The target is an AraC family transcriptional regulator from Caballeronia insecticola.

Target sequence: MASFTTFTQRPSINDMRLSIFALDGVFDTGLTALLDTFATANELAALQGFDAAPVEVNLVGVRRRVRTALGFSAMVEPLSAVRQPDWVVVPARHAN

Starting nanobody, numbered sequentially like the target: EVQLQASGGGLVQPGGSLRLSCAASGIDFKFARTSWYRQAPGKQREVVATIHPGSFLLYQDSVEGRFTISRDMAKNTVYLQMNSLKPEDTAVYFCNAYSALLGGEDYWGQGTQVTVSS

The predicted pose of the binder on its target:
């Protein structure tokens, strides 16, 4: 089997690493809006022929699960399991 | 045209398992937020589990640890593996998909009945 490398006019880009650091009590609307916004940006990039997503999004936390304000369990990664982010966002949460 | 077809419901005893499937056409689950909802008699439809693009998972507290949402992108199909079923899980289950780029609308499958009873 021959191997080859394909080059395009639009190279693969992964320009930004974003970690969303979710704490217990995180508001579902804030978390979901972040997830949807970056998913849409990456979908648009795919439609334009990019090989990789322009934003690498990681959902991270202290434990494997975070309980949201509305009572859902969000599955998260520990910080040690993801590459050093360029940006960290801590969505608002319900105190107490 | 977007079409979702849910299947895999049935009658099972408490403690049993079922696997629901939702096959789609006209929408690519790779880029869609997909969810399973359920509606018990006399109750409002409620979200059970969601998988976002990028494979981020959310579960209703009452099913976490018992249910697993997943997808097979080659078959454009989302699944709900339901283990340790309880009578309280008895409901009609619906799959749902949302993509901002397909008009920003939710698309719904037909319901599939799950009945957990002795």
């Amino acid at each position: 089997m021959a191997s080859f490398t394909t080059f395009t006019q639009r190279p693969s880009i992964n320009d930004m690493r974003l970690s969303i650091f979710a704490l217990d009590g995180v508001f579902d609307t804030g978390l979901t809006a972040l997830l949807d916004t970056f998913a849409t940006a990456n979908e648009l990039a795919a439609l334009q022929g990019f090989d990789a997503a322009p934003v690498e999004v990681n959902l991270v936390g202290v434990r494997r699960r975070v309980r949201t304000a509305l009572g859902f369990s969000a599955m998260v990664e520990p910080l040690s399991a993801v590459r050093q982010p360029d940006w960290v966002v801590v969505p608002a949460r319900h105190a107490n | 045209e977007v079409q979702l077809q849910a299947s895999g419901g049935g009658l099972v005893q408490p403690g049993g398992s079922l696997r629901l499937s939702c096959a789609a056409s006209g929408i690519d689950f790779k880029f869609a937020r997909t969810s399973w909802y359920r509606q018990a008699p006399g109750k409002q439809r409620e979200v059970v589990a969601t998988i976002h693009p990028g494979s981020f998972l959310l579960y209703q507290d009452s099913v976490e640890g018992r249910f697993t949402i997943s997808r097979d992108m080659a078959k454009n199909t989302v699944y709900l593996q339901m283990n340790s079923l309880k009578p309280e899980d008895t409901a009609v289950y619906f799959c749902n998909a949302y993509s901002a780029l397909l008009g920003g609308e939710d698309y719904w499958g037909q319901g599939t009945q799950v009945t957990v009873s002795s």

All structures and binding outcomes here come from prediction, not measurement.

## Trial 1

Does the H52→L/P53→L/L57→F variant lose predicted affinity for the target?

Result: Yes, a great deal, and no reliable pose emerges. In the starting binder, these CDR2 residues touch target L35, A39 and M75 respectively, and H52 hydrogen-bonds to target D36. Leucine cannot make that bond, but no single mutation can be blamed.

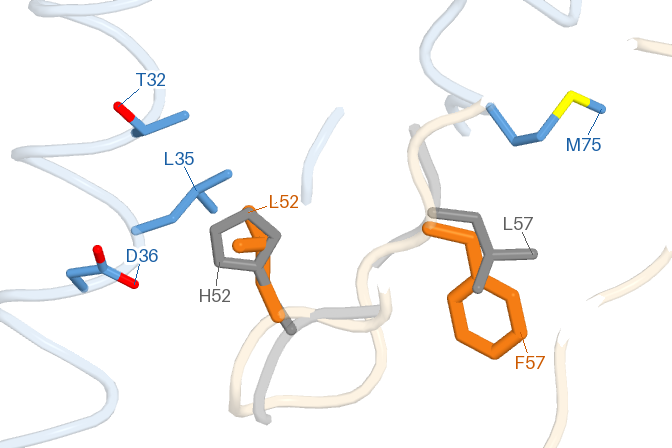
H52→L and L57→F beside target T32, L35, D36 and M75, with old side chains gray, new ones orange and target residues blue. The close-ups each come from a single predicted structure, whose polar contacts are dashed; a bond that most other predictions lack is treated as absent in the text.

## Trial 2

If we swap in F31→P/S99→M/L101→E, does the modelled binder hold on any differently?

Result: Yes, it holds far less well, with no dependable placement. Binder F31 in CDR1 and L101 in CDR3 normally lie against target E43, which S99 grazes. A glutamate at 101 might repel that acidic residue.

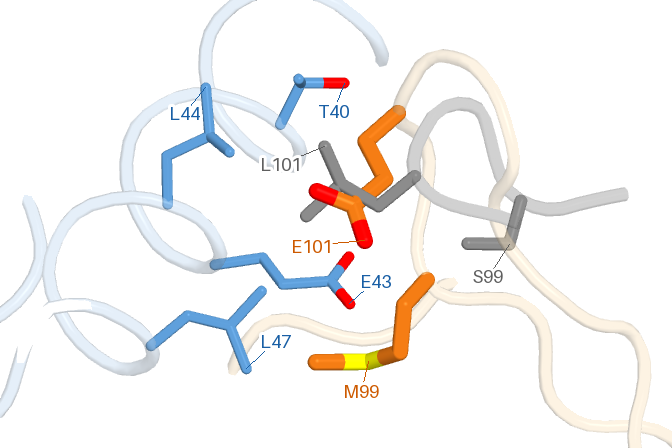
L101→E and S99→M with target T40, E43, L44 and L47.

## Trial 3

Is predicted binding preserved in the F31→R/P53→I/F56→M variant?

Result: No, it is greatly reduced, and the pose is uncertain. The mutations remove the binder's rings from target E43 and A46 (F31), A39 (P53), and L35, V57, N58 and L59 (F56). Losing these rigid packing surfaces may contribute.

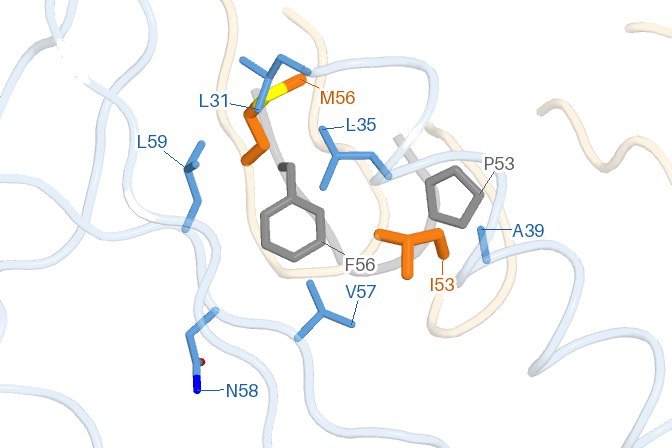
F56→M and P53→I with target L31, L35, A39, V57, N58 and L59.

## Trial 4

What does A100→P do to computed affinity?

Result: It reduces it sharply, leaving no trustworthy pose. Binder A100 only brushes target T40, which hardly explains the loss. Proline restricts the backbone and may not suit this version of CDR3.

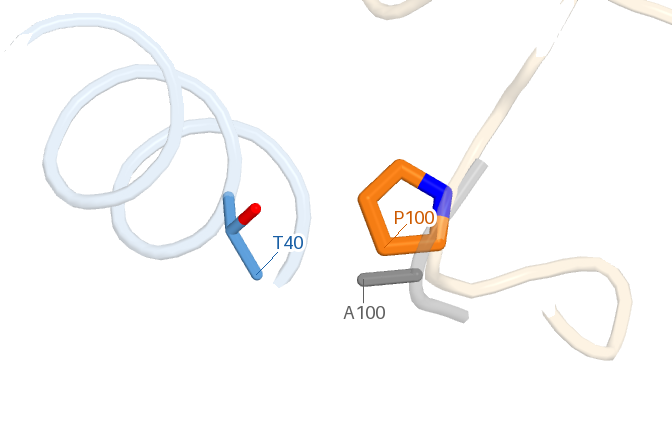
A100→P beside target T40.

## Trial 5

Assume L57→V/Y59→R/L101→R is introduced. Is binding predicted to drop?

Result: Yes, steeply, and the binder cannot be reliably placed. Binder L57 and Y59 form backbone hydrogen bonds with target M75 and S73, and both side chains rest on M75. Binder L101 meets target T40, E43 and L44. Shorter or charged replacements may cover these surfaces poorly.

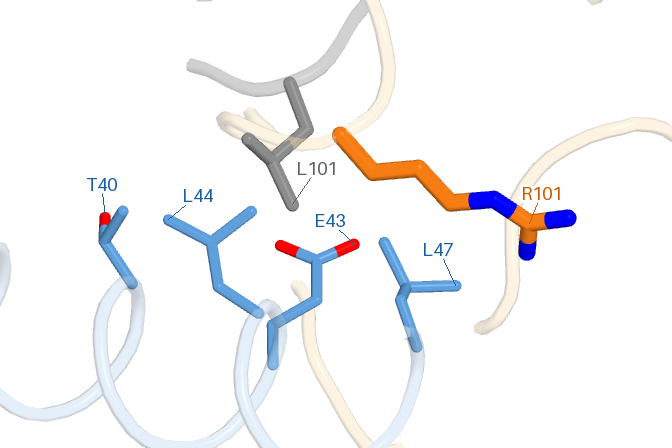
L101→R with target T40, E43, L44 and L47.

## Trial 6

In what direction, if any, does R33→K/F56→Y/L57→V move predicted binding?

Result: Far downward, with no credible pose. The changes look conservative, but lysine could alter binder R33's salt bridge to target D36, tyrosine brings a hydroxyl to a largely nonpolar patch, and valine has less reach toward target M75.

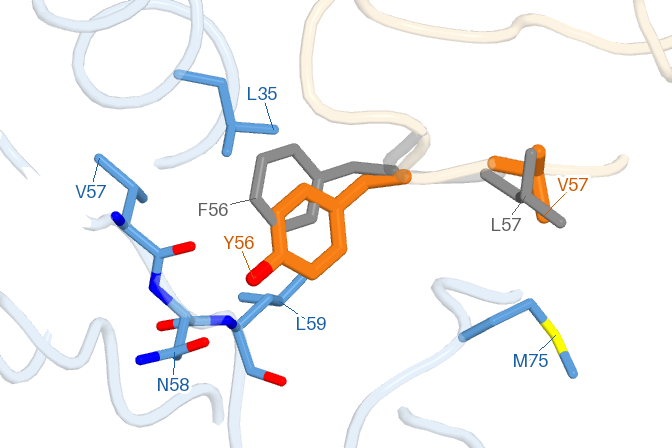
F56→Y and L57→V, laid onto the parent's pose, with target L35, V57, N58, L59 and M75.

## Trial 7

Does the F56→L/L57→S/L58→Q variant lose predicted affinity?

Result: Yes, heavily, and its placement is unresolved. This CDR2 stretch normally presses against target residues including L35, L59, M75 and A74. Smaller or more polar side chains plausibly weaken that hydrophobic contact. The starting design remains the parent sequence.

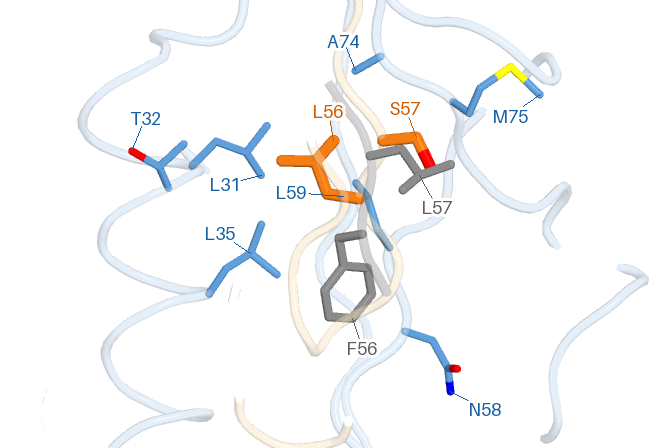
F56→L and L57→S with target L31, T32, L35, N58, L59, A74 and M75.

## Trial 8

If we swap in H52→Y, does the modelled binder hold on any differently?

Result: Yes, it holds on better. Tyrosine keeps the contact with target L35 and packs against D36 in place of histidine's hydrogen bond. Binder A100 also settles onto target T40. The larger ring may fit this helix face better, and Y52 enters the parent sequence.

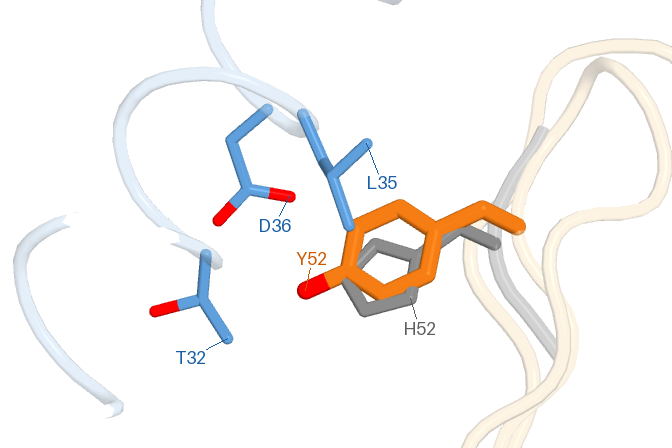
H52→Y with target T32, L35 and D36.

## Trial 9

Is predicted binding preserved in the L58→I variant?

Result: It is preserved and improved, so I58 is carried forward. Binder L58 touches target A74, whereas isoleucine also reaches F72. Its branching close to the backbone probably suits this hydrophobic strand surface.

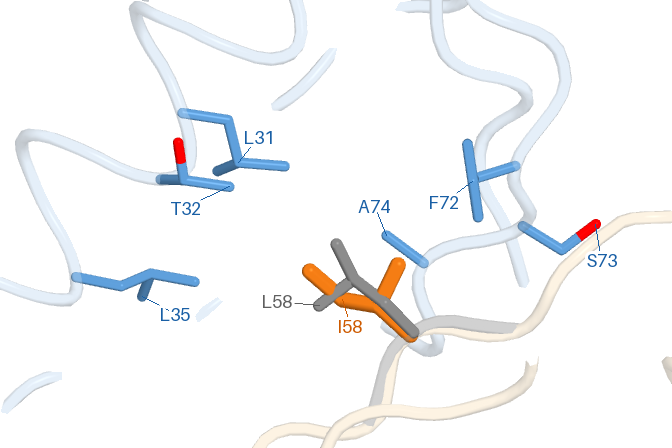
L58→I with target L31, T32, L35, F72, S73 and A74.

## Trial 10

What does F31→H do to computed affinity?

Result: It leaves it about the same. Histidine stays against target E43 but gives up A46, suggesting that the latter contact is dispensable. The parent sequence keeps F31.

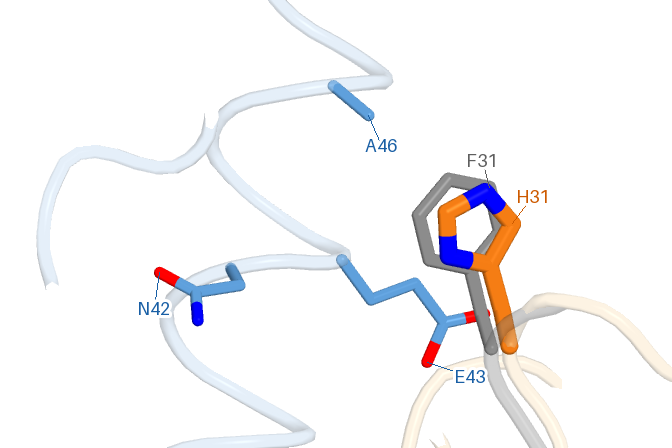
F31→H with target N42, E43 and A46.

## Trial 11

Assume L101→I is introduced. Is binding predicted to drop?

Result: No, it is predicted to stay roughly level. Binder L101 now lies against target T40, E43, L44 and L47, and isoleucine loses only T40. The similarly hydrophobic side chain seems an adequate substitute, but is not adopted.

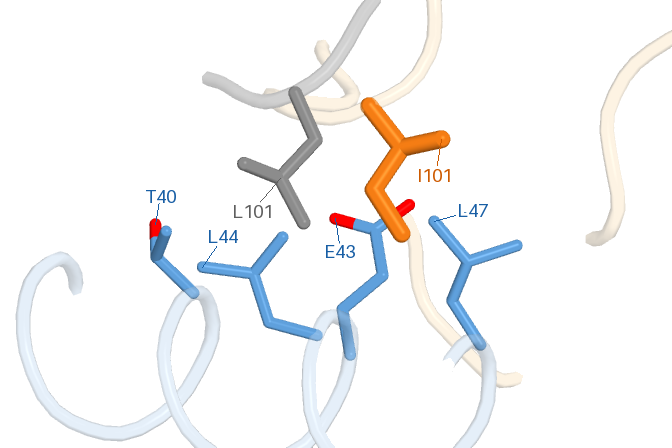
L101→I with target T40, E43, L44 and L47.

## Trial 12

In what direction, if any, does F31→Y move predicted binding?

Result: It essentially stays put. Tyrosine rests on target E43 and A46 just as phenylalanine does, and its hydroxyl brings no evident benefit. The parent sequence is unchanged.

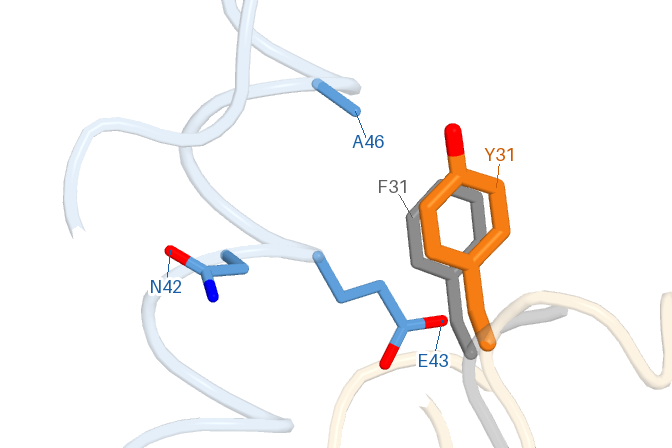
F31→Y with target N42, E43 and A46.

## Trial 13

Does the Y52→P variant lose predicted affinity?

Result: Yes, by a wide margin, and no convincing pose remains. Proline removes the aromatic ring that lies on target L35. It also constrains the backbone next to binder P53, which could distort CDR2.

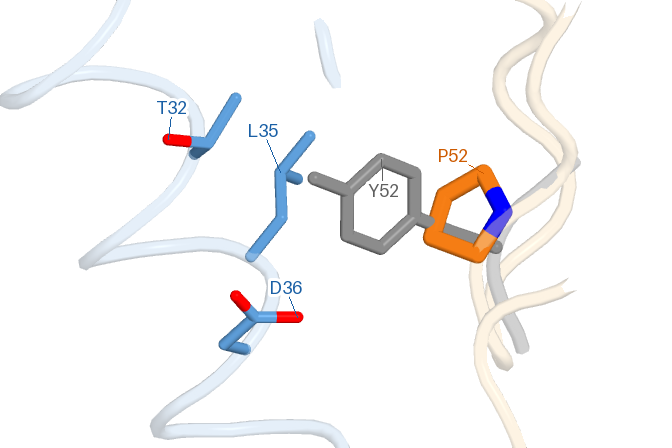
Y52→P, laid onto the parent's pose, with target T32, L35 and D36.

## Trial 14

If we swap in Y52→F/S99→R/A100→P, does the modelled binder hold on any differently?

Result: Yes, it holds on better, and this becomes the parent sequence. Binder F52 keeps target L35 and adds T32. R99 replaces serine's hydrogen bond to target E43 with a salt bridge. P100 packs on target D36 where alanine met T40, while binder L101 loses target L47.

Charge pairing and ring packing are plausible gains, but the credit cannot be divided. A100→P alone fares very badly in trial 4, so its effect appears to depend on the surrounding sequence.

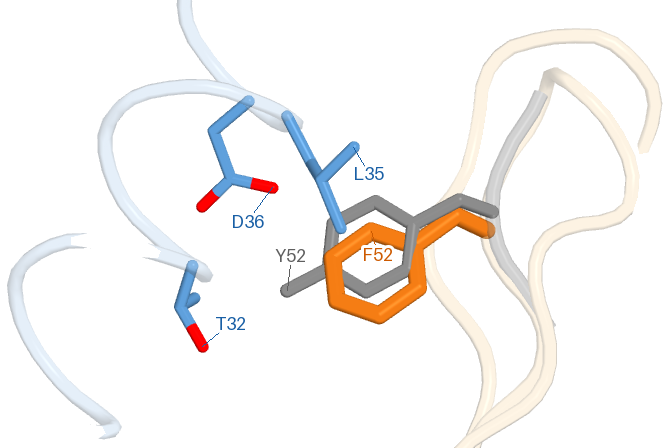
Y52→F with target T32, L35 and D36.

## Trial 15

Is predicted binding preserved in the F31→Y/F52→H/L101→A variant?

Result: Yes, essentially preserved, and the parent sequence stands. Binder Y31 keeps target E43 but loses A46, H52 keeps L35 but loses T32, and A101 touches T40 instead of E43 and L44. The thinner contacts do not explain the level outcome, though a large side chain at 101 is apparently optional here.

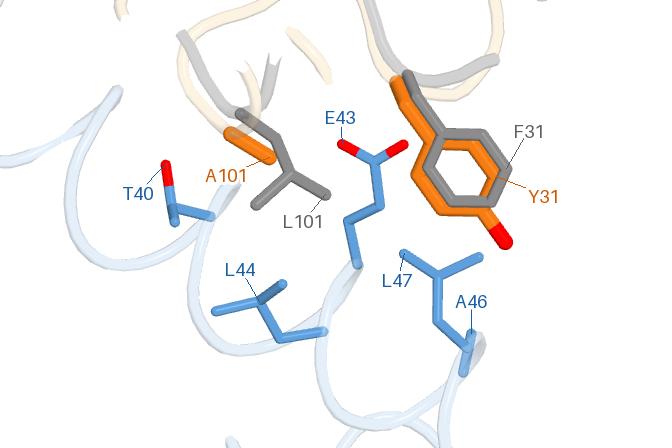
L101→A and F31→Y with target T40, E43, L44, A46 and L47.

## Trial 16

What does R33→Y/F52→G/L57→F do to computed affinity?

Result: It reduces it drastically, with no reliable pose. Tyrosine cannot form binder R33's salt bridge to target D36, glycine has no side chain to cover T32 and L35, and phenylalanine might crowd M75. Any of these could be responsible.

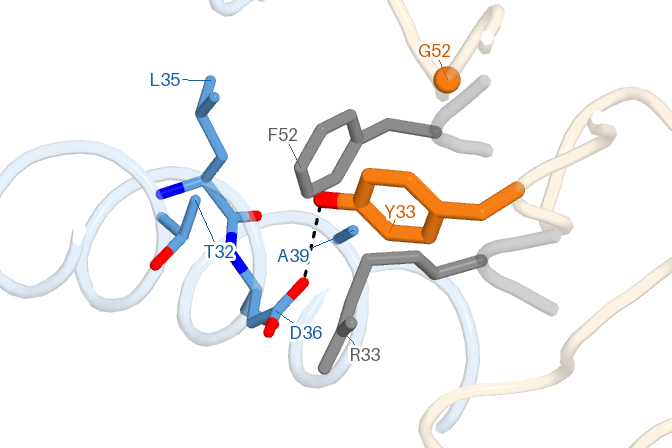
R33→Y and F52→G with target T32, L35, D36 and A39.

## Trial 17

Assume F52→M is introduced. Is binding predicted to drop?

Result: Yes, it is predicted to drop. Methionine keeps target L35 but loses T32, and binder P100 comes off target D36. Since histidine also misses T32 in trial 15 without an overall penalty, the lack of a flat, rigid ring may matter more. F52 stays.

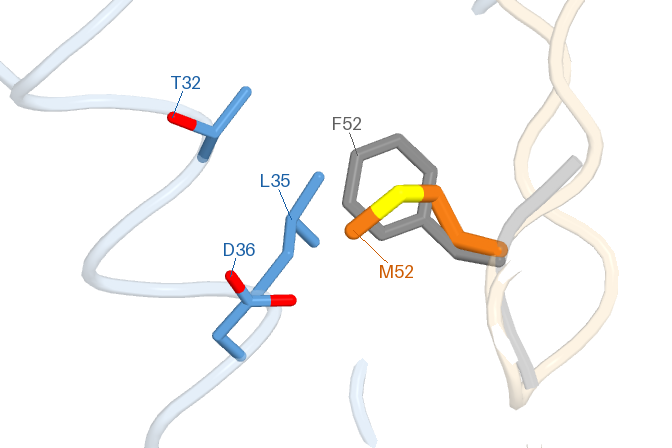
F52→M with target T32, L35 and D36.

## What the predictions favor

The best design comes from trial 14 and carries H52→F/L58→I/S99→R/A100→P. Its modelled interface is confident, and its predicted binding is far better than the starting nanobody's.

Final sequence: EVQLQASGGGLVQPGGSLRLSCAASGIDFKFARTSWYRQAPGKQREVVATIFPGSFLIYQDSVEGRFTISRDMAKNTVYLQMNSLKPEDTAVYFCNAYRPLLGGEDYWGQGTQVTVSS

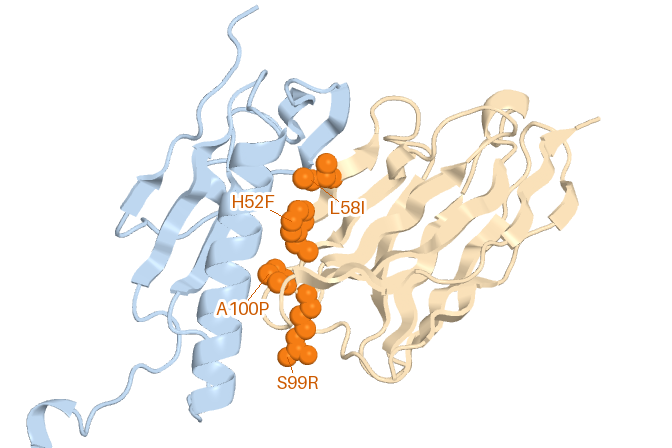
The final complex, with the target pale blue, the binder pale orange and side chains that differ from the start as orange spheres.

On the target's helix, the predictions favor an aromatic ring at binder position 52 against L35, and positive charges at 33 and 99 facing acidic D36 and E43. Proline at 100 is supported only alongside F52, I58 and R99, or in their close variants. Binder position 31 accepts F, Y or H, and 101 accepts L, I or, in the combination tried, A.

Along the target's strands, they favor hydrophobic CDR2 side chains: F56 against V57 and L59, L57 and Y59 against M75, and isoleucine at 58 against F72 and A74. Backbone hydrogen bonds secure this edge, flanked by untested framework salt bridges from binder D61 and E64 to target R67 and R65.

The predictions argue against proline or methionine at binder position 52. Replacing binder R33, P53, F56, L57 or Y59, or putting a charge at 101, also looks risky, although these changes appear only in combinations and their individual costs are unknown.